# Nanobody substitutions against a START-like domain-containing protein

The target is a START-like domain-containing protein from Bacteroidota.

Target sequence: MPQQMKQFELEYVLQASQKVIFDRLSNPSGLSEWFADDVNQKGKVYTFIWDGSEQQAELITKKDNRLIRFHWLDSEDEDSYFEFKIEIDALTNDLSLIITDFADEDEIEESIELWDTQIAELKHVLGI

Starting nanobody, numbered sequentially along the chain: EVQLVESGGGLVQAGGSLRLSCVASGIIVEDNYLAWYRQPPGNERDWVATIHGDTIGRADSVKGRFTVSRDNAKNTLYLQMNSLEPEDTATYYCWDRNNKIWGQGTLVTVSS

Co-folded model of the target and the binder:
Amino acid sequence: MPQQMKQFELEYVLQASQKVIFDRLSNPSGLSEWFADDVNQKGKVYTFIWDGSEQQAELITKKDNRLIRFHWLDSEDEDSYFEFKIEIDALTNDLSLIITDFADEDEIEESIELWDTQIAELKHVLGI
Amino acid sequence: EVQLVESGGGLVQAGGSLRLSCVASGIIVEDNYLAWYRQPPGNERDWVATIHGDTIGRADSVKGRFTVSRDNAKNTLYLQMNSLEPEDTATYYCWDRNNKIWGQGTLVTVSS
């Protein structure tokens, strides 16, 4: 059987409003502030640019202010995706950004380190 | 010298709970990237969960059932395992990514 990538999730507590966060997770201009050097969208296809190199993802699901899911078009695992989800704790009103991603077993820790770096940049851009 | 010593493994029936401990020396658990891995019989070692600073990551297969935490005063990392299934049977290892050090492992056996 082909080896499947491993699914994992990360949680980050962010001190910003739901709409402010979601605009940075879903809009090309918002994503280009922290996630990639530039982001363009044509239909359901987002093109992310890092150091002049392009990587394309298809928008799979979008639920305004709650969730956005992408699939990397060059991925060999057709069931893989990366996803941003916002959860608000009903008791504390804390906002959590839940990231779901896929990586080969031996790359999971590096993937977490990369997400930590990118979320640190998101926090920096938002002043939080 | 960095050392990681796991404990808390044992035999448990499906649906049960166990808490694993990893006592560290030579590092400060609050400062390091620490993880739990497990190796099922006859299989490769699989990542289970990570804790570093305020970041917690978990494999999808243990989401909602396993919780990683630490007690900084005891310099100890914990893995709370609930709703255990036979597939959770494995030797569980503590891992310090910063120093590339494994613990000796603790065996967890989940019977149906």

All structures and outcomes here are computational predictions of the binding interface, not measurements.

## Step 1: Arg58Gly

Q: How would you characterise the impact of Arg58Gly on the bound state?

A: The bound state is predicted to be greatly destabilised. The binder's Arg58, in CDR2, forms a backbone hydrogen bond and a salt bridge with Glu9 on a target strand. With glycine, no reliable pose emerges, perhaps because the charge pair is gone and the backbone is more flexible.

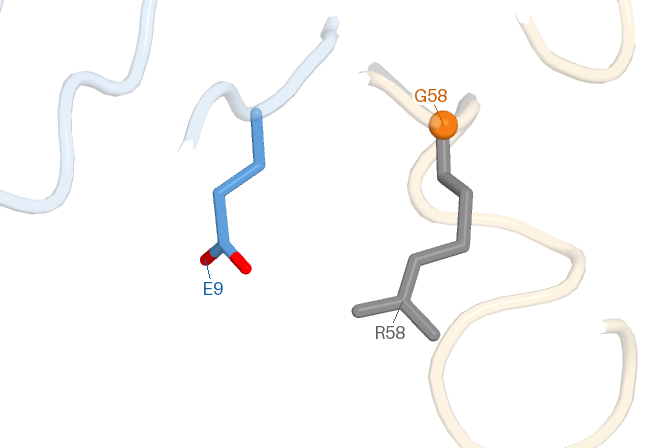
Arg58Gly beside target Glu9, with the old side chain in gray, the new one in orange and target residues in blue. These views use one predicted model apiece and draw its polar contacts as dashes; the text follows the consensus of the predictions, so the two can differ.

## Step 2: Ala59Lys

Q: What is the predicted binding consequence of Ala59Lys?

A: Decline, and a steep one. Ala59 in CDR2 only grazes the target's Gln7 and Phe8, yet the lysine variant cannot be placed with confidence. There may be too little room for a long, charged side chain.

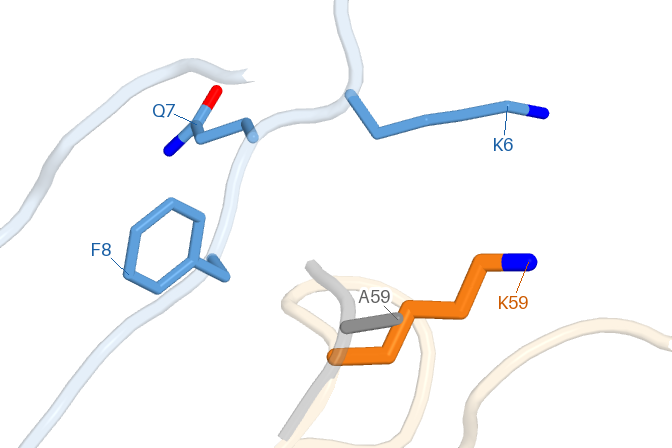
Ala59Lys with target Lys6, Gln7 and Phe8.

## Step 3: Arg58Glu

Q: Does the Arg58Glu variant still hold onto the target as well as before?

A: No, it is predicted to hold on far less well. The arginine's salt-bridge partner, target Glu9, would now face another negative charge. Repulsion is a plausible reason why no dependable complex is found.

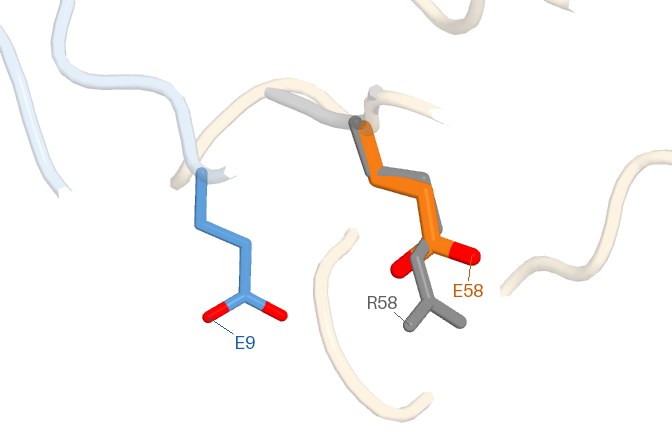
Arg58Glu laid onto the earlier design's pose, beside target Glu9.

## Step 4: Arg97Asn

Q: What impact does Arg97Asn have on the bound state?

A: The modelled bound state is strongly destabilised. Arg97 in CDR3 lies against Glu109 and Glu113 on a target helix and forms salt bridges with both. Asparagine is short and neutral, which probably explains why the variant's position becomes uncertain.

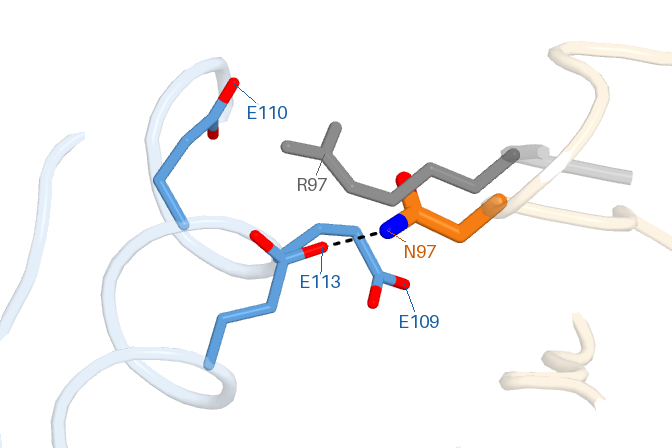
Arg97Asn with target Glu109, Glu110 and Glu113.

## Step 5: Ile56Val

Q: What binding consequence is expected from Ile56Val?

A: Negligible. Ile56 in CDR2 brushes the target's Glu9, Leu10 and Glu11. The smaller valine shows a backbone hydrogen bond to Glu11, but without an overall gain, so the parent sequence keeps isoleucine.

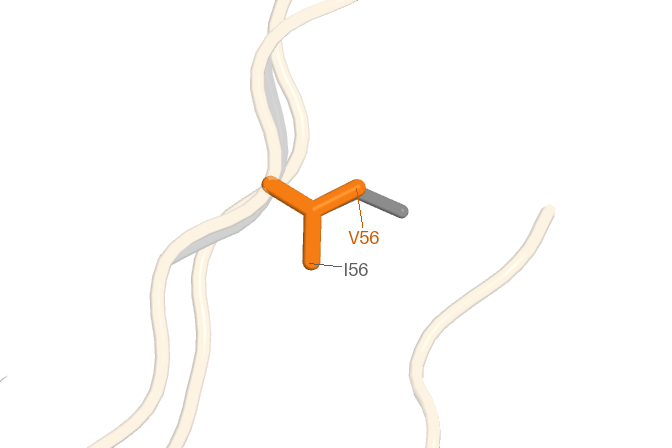
Ile56Val, with no target residue close enough to be drawn.

## Step 6: Arg97Leu

Q: Does the Arg97Leu variant hold onto the target as well as the parent sequence?

A: No, its predicted hold is much weaker, and no trustworthy pose remains. Leucine offers a nonpolar surface but cannot replace the arginine's salt bridges to target Glu109 and Glu113. Together with the asparagine result, this suggests that the acidic patch needs a long, positive partner.

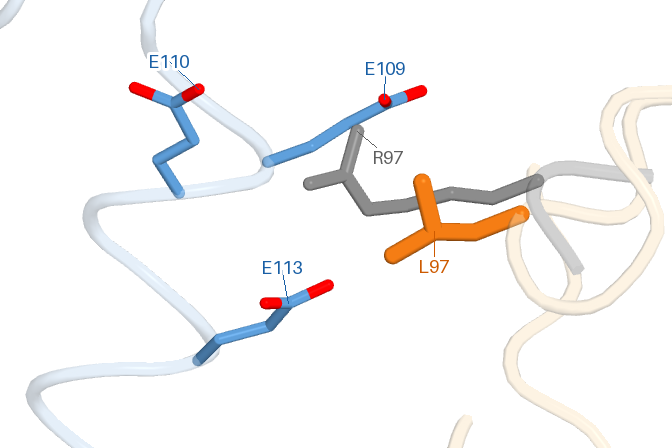
Arg97Leu with target Glu109, Glu110 and Glu113.

## Step 7: Ala35Ile

Q: How would you characterise the effect of Ala35Ile on the bound state?

A: The bound state is computed to be severely destabilised. Ala35, at the end of CDR1, makes only slight contact with target Glu109. Isoleucine leaves the docking unresolved, possibly because its branched side chain crowds that glutamate or neighbouring binder residues.

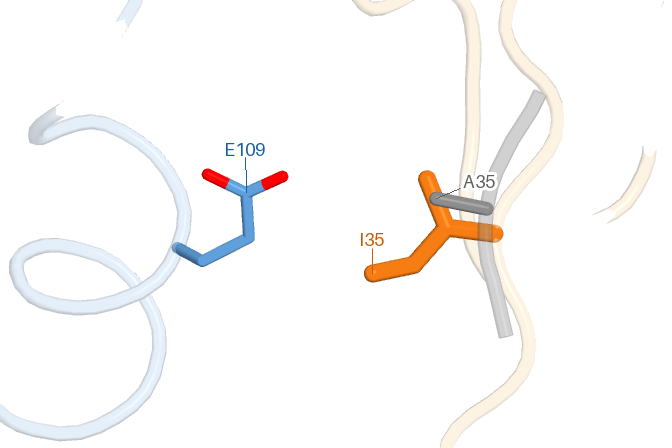
Ala35Ile beside target Glu109.

## Step 8: Ile56Lys

Q: Which word describes the predicted binding consequence of Ile56Lys?

A: Improvement. Where isoleucine skims the target's Glu9, Leu10 and Glu11, lysine makes a backbone hydrogen bond with Glu11. Valine makes that bond too, without benefit, so it is unlikely to be the whole explanation. A positive charge near this acidic strand may help, although the lysine shows no salt bridge. Lys56 joins the parent sequence.

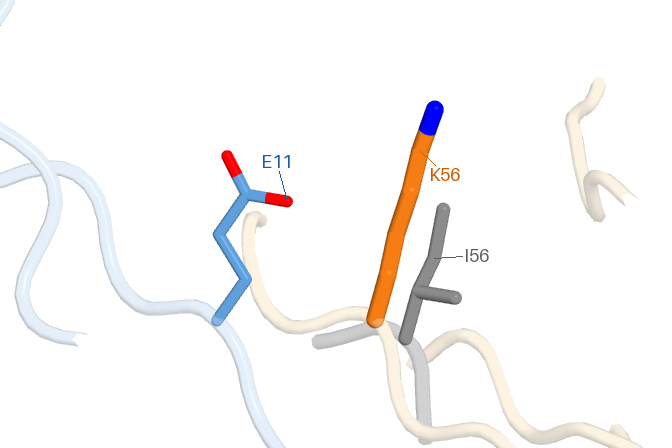
Ile56Lys beside target Glu11.

## Step 9: Thr50Phe

Q: Does the Thr50Phe variant keep as good a hold on the target?

A: No, it is expected to hold on far less well. Thr50 in CDR2 lightly contacts Ile112 on the target helix. An aromatic ring could suit that hydrophobic neighbour, but no convincing pose results, suggesting that it does not fit.

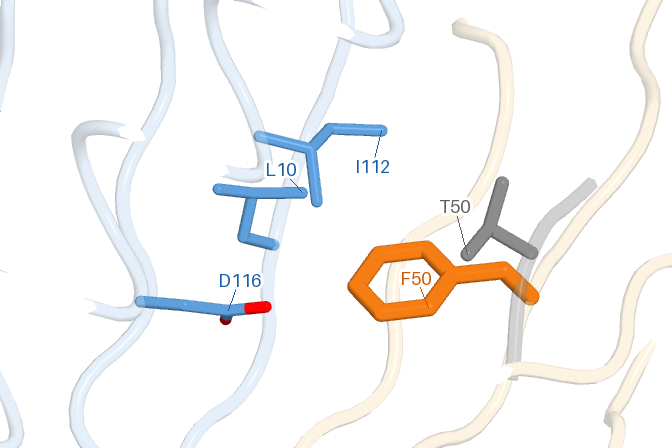
Thr50Phe with target Leu10, Ile112 and Asp116.

## Step 10: Trp95Phe

Q: How does Trp95Phe affect the bound state?

A: The predicted bound state is destabilised. Trp95 in CDR3 donates a hydrogen bond to target Glu109, whereas phenylalanine has no ring NH and makes only glancing contact. The lost bond is the likely cause, so aromatic character alone seems insufficient.

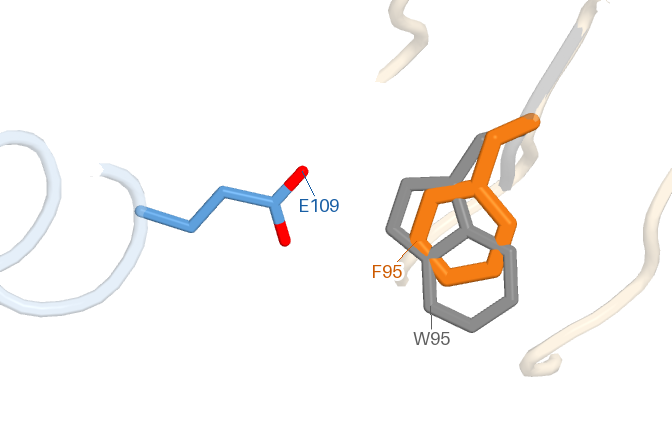
Trp95Phe beside target Glu109.

## Step 11: Arg58His

Q: What does Arg58His mean for predicted binding?

A: Decline, by a wide margin. In the current parent sequence, Arg58 forms salt bridges with both Glu9 and Glu11 of the target. Histidine, shorter and mostly neutral, keeps the backbone hydrogen bond to Glu9 but neither salt bridge, which points to the importance of the charged side chain.

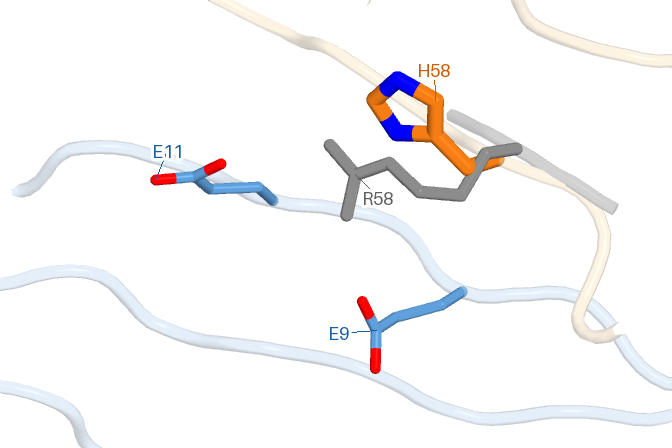
Arg58His with target Glu9 and Glu11.

## Step 12: Arg58Tyr

Q: Does the Arg58Tyr variant still hold onto the target as well as before?

A: No, its modelled hold is far weaker. Tyrosine also preserves the backbone bond to target Glu9 while losing the salt bridges to Glu9 and Glu11. The binder's Thr55 loses its hydrogen bond to target Asp116 as well. Every replacement tried at 58 lacks arginine's firm positive charge, the likely common cause.

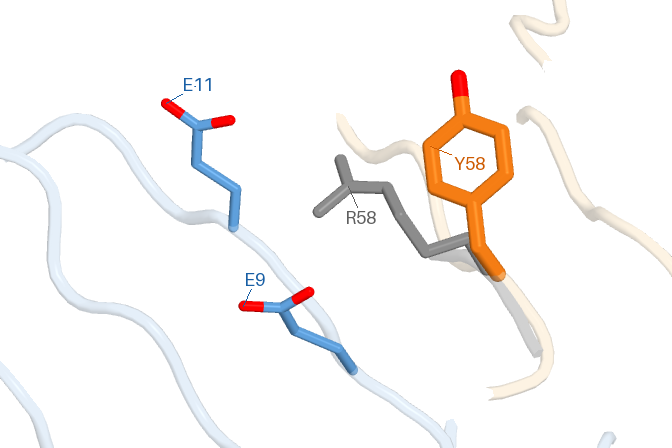
Arg58Tyr with target Glu9 and Glu11.

## Step 13: Tyr33Phe

Q: How would you characterise the impact of Tyr33Phe on the bound state?

A: The bound state is predicted to be stabilised. In the parent sequence, Tyr33 in CDR1 rests against the target's Glu109 and Ile112. Phenylalanine keeps these contacts and also meets Glu113. The tyrosine hydroxyl shows no hydrogen bond to the target, so removing it may let the ring settle more closely on the helix. Phe33 is carried forward alongside Lys56.

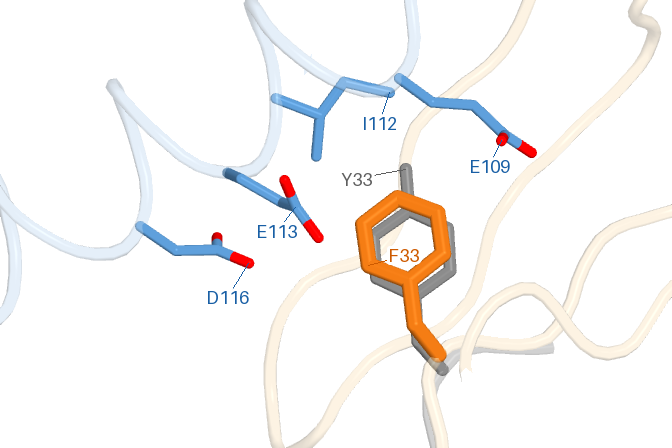
Tyr33Phe with target Glu109, Ile112, Glu113 and Asp116.

## Step 14: Gly57Leu

Q: What is the computed binding consequence of Gly57Leu?

A: Decline, and a large one. Gly57 in CDR2 just reaches the target's Glu9 and Leu10, and with leucine no clear binding position is found. The binder residues on either side bond to the target's backbone, so added bulk may push the chains apart.

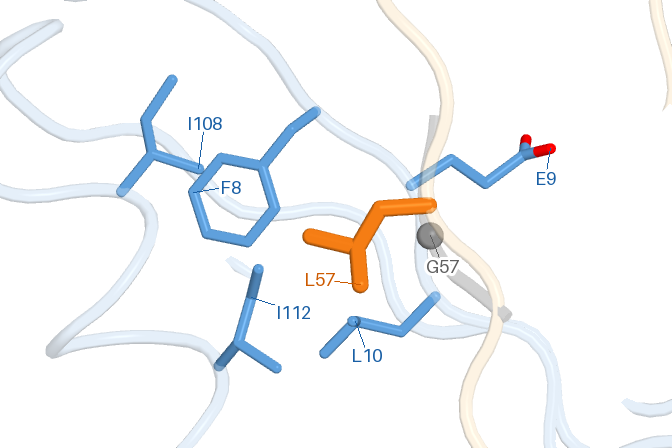
Gly57Leu with target Phe8, Glu9, Leu10, Ile108 and Ile112.

## Step 15: Lys56Arg

Q: Does the Lys56Arg variant hold onto the target as well as the parent sequence?

A: Yes, it is predicted to hold on about as well. Both residues make the backbone hydrogen bond with target Glu11. Their similar results fit the idea that positive charge matters here more than exact shape. Lys56 stays.

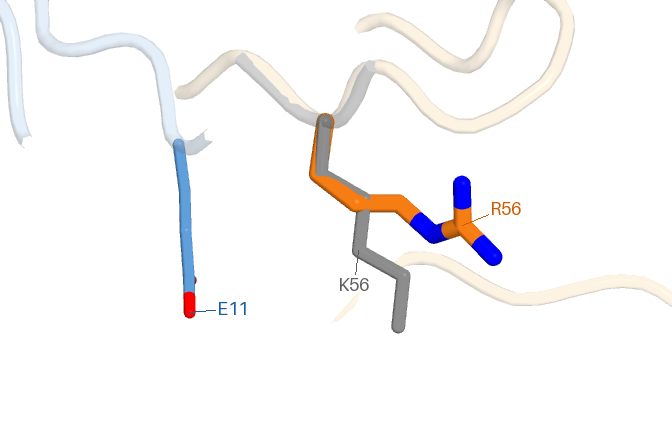
Lys56Arg beside target Glu11.

## Step 16: Phe33Pro

Q: What impact does Phe33Pro have on the bound state?

A: The modelled bound state is greatly destabilised. Phenylalanine covers the target's Glu109, Ile112 and Glu113, while proline keeps no lasting contact. The binder also loses Thr55's packing against target Asp116 and Trp95's hydrogen bond to target Glu109. Losing the aromatic ring, and perhaps distorting the backbone, appears to disturb the wider interface.

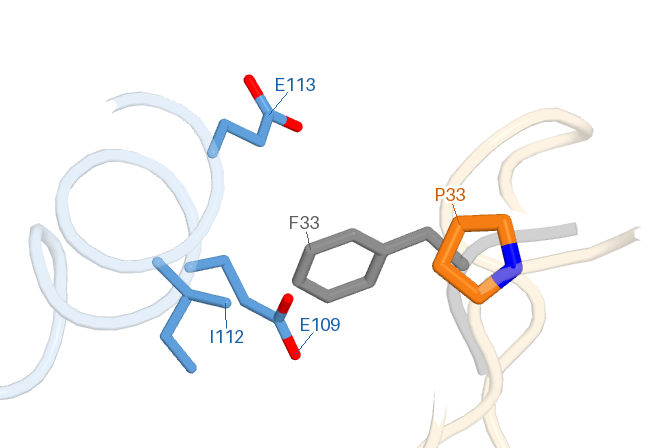
Phe33Pro with target Glu109, Ile112 and Glu113.

## Step 17: Thr55Met

Q: Which word sums up the expected binding consequence of Thr55Met?

A: Improvement. Thr55 in CDR2 sits against the target's Tyr12 and Asp116 and hydrogen-bonds to the latter. Methionine gives up the Asp116 contacts, keeps Tyr12 and reaches Ile112, against which the binder's Thr50 stops packing. A flexible, nonpolar side chain spanning strand and helix seems to outweigh those losses. Met55 enters the parent sequence.

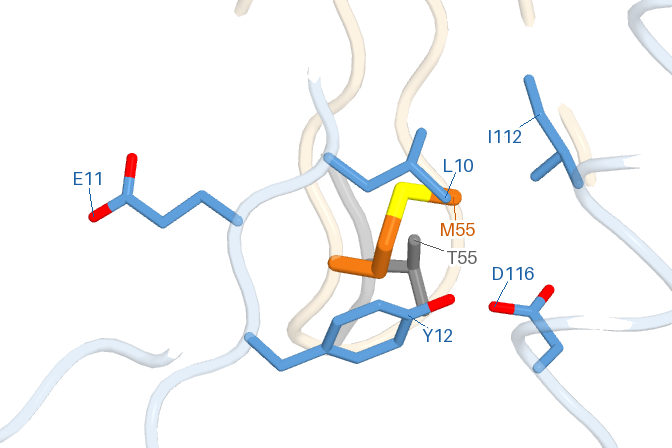
Thr55Met with target Leu10, Glu11, Tyr12, Ile112 and Asp116.

## Step 18: Gly57Tyr

Q: Does the Gly57Tyr variant still hold onto the target as well as before?

A: No, it is predicted to hold on much less well. Glycine's faint contact with target Glu9 and Leu10 gives way to a complex that cannot be modelled reliably. As with leucine, the likely problem is a large side chain where the backbones approach closely.

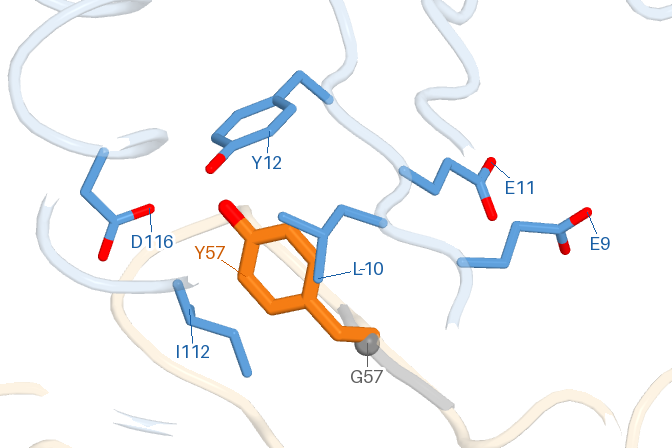
Gly57Tyr laid onto the earlier design's pose, with target Glu9, Leu10, Glu11, Tyr12, Ile112 and Asp116.

## The resulting design

The best design carries Tyr33Phe, Thr55Met and Ile56Lys. It is predicted to bind far better than the starting nanobody, and its interface is modelled with confidence.

Final sequence: EVQLVESGGGLVQAGGSLRLSCVASGIIVEDNFLAWYRQPPGNERDWVATIHGDMKGRADSVKGRFTVSRDNAKNTLYLQMNSLEPEDTATYYCWDRNNKIWGQGTLVTVSS

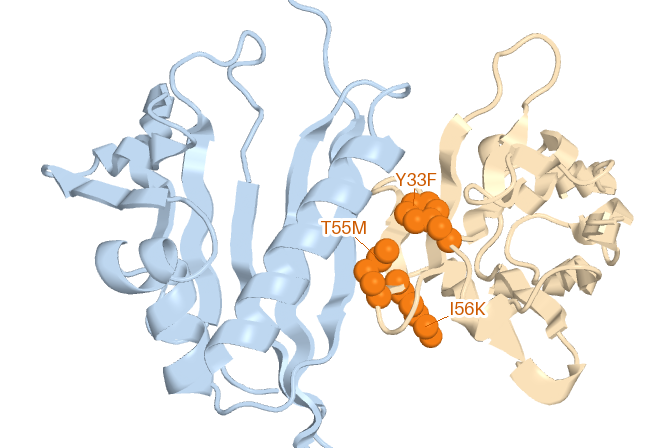
The whole final complex, with the target in pale blue, the binder in pale orange and the side chains that differ from the start as orange spheres.

## What this target wants from a binder

Along the target's strand, the predictions favor backbone pairing supported by positive charge. The binder's Lys56, Arg58 and Asp60 bond to the backbone of target Glu11, Glu9 and Gln7, respectively. Position 58 needs arginine among the residues tried, probably for its salt bridges to Glu9 and Glu11, while 56 accepts lysine or arginine.

On the target's helix, they favor binder Arg97 for salt bridges to Glu109 and Glu113, and Trp95 for its hydrogen bond to Glu109. Nonpolar side chains suit the surface around target Ile112, with phenylalanine preferred at binder position 33 and methionine at 55, where it also meets target Tyr12.

Other binder residues contribute contacts but are untested by substitution. Trp47 lies against the target's Phe8, Ile108 and Ile112, and Lys63 pairs with Glu9. The binder's Tyr37 and His52 hydrogen-bond to target Glu109 and Asp116, respectively.

The predictions argue against removing the positive charge at binder positions 58 and 97, losing the hydrogen-bond donor at 95, or putting proline at 33. They also favor keeping Ala35, Thr50, Gly57 and Ala59 small. Every enlargement tried at these positions leaves no reliable pose, so a light contact should not be taken as a sign of spare room.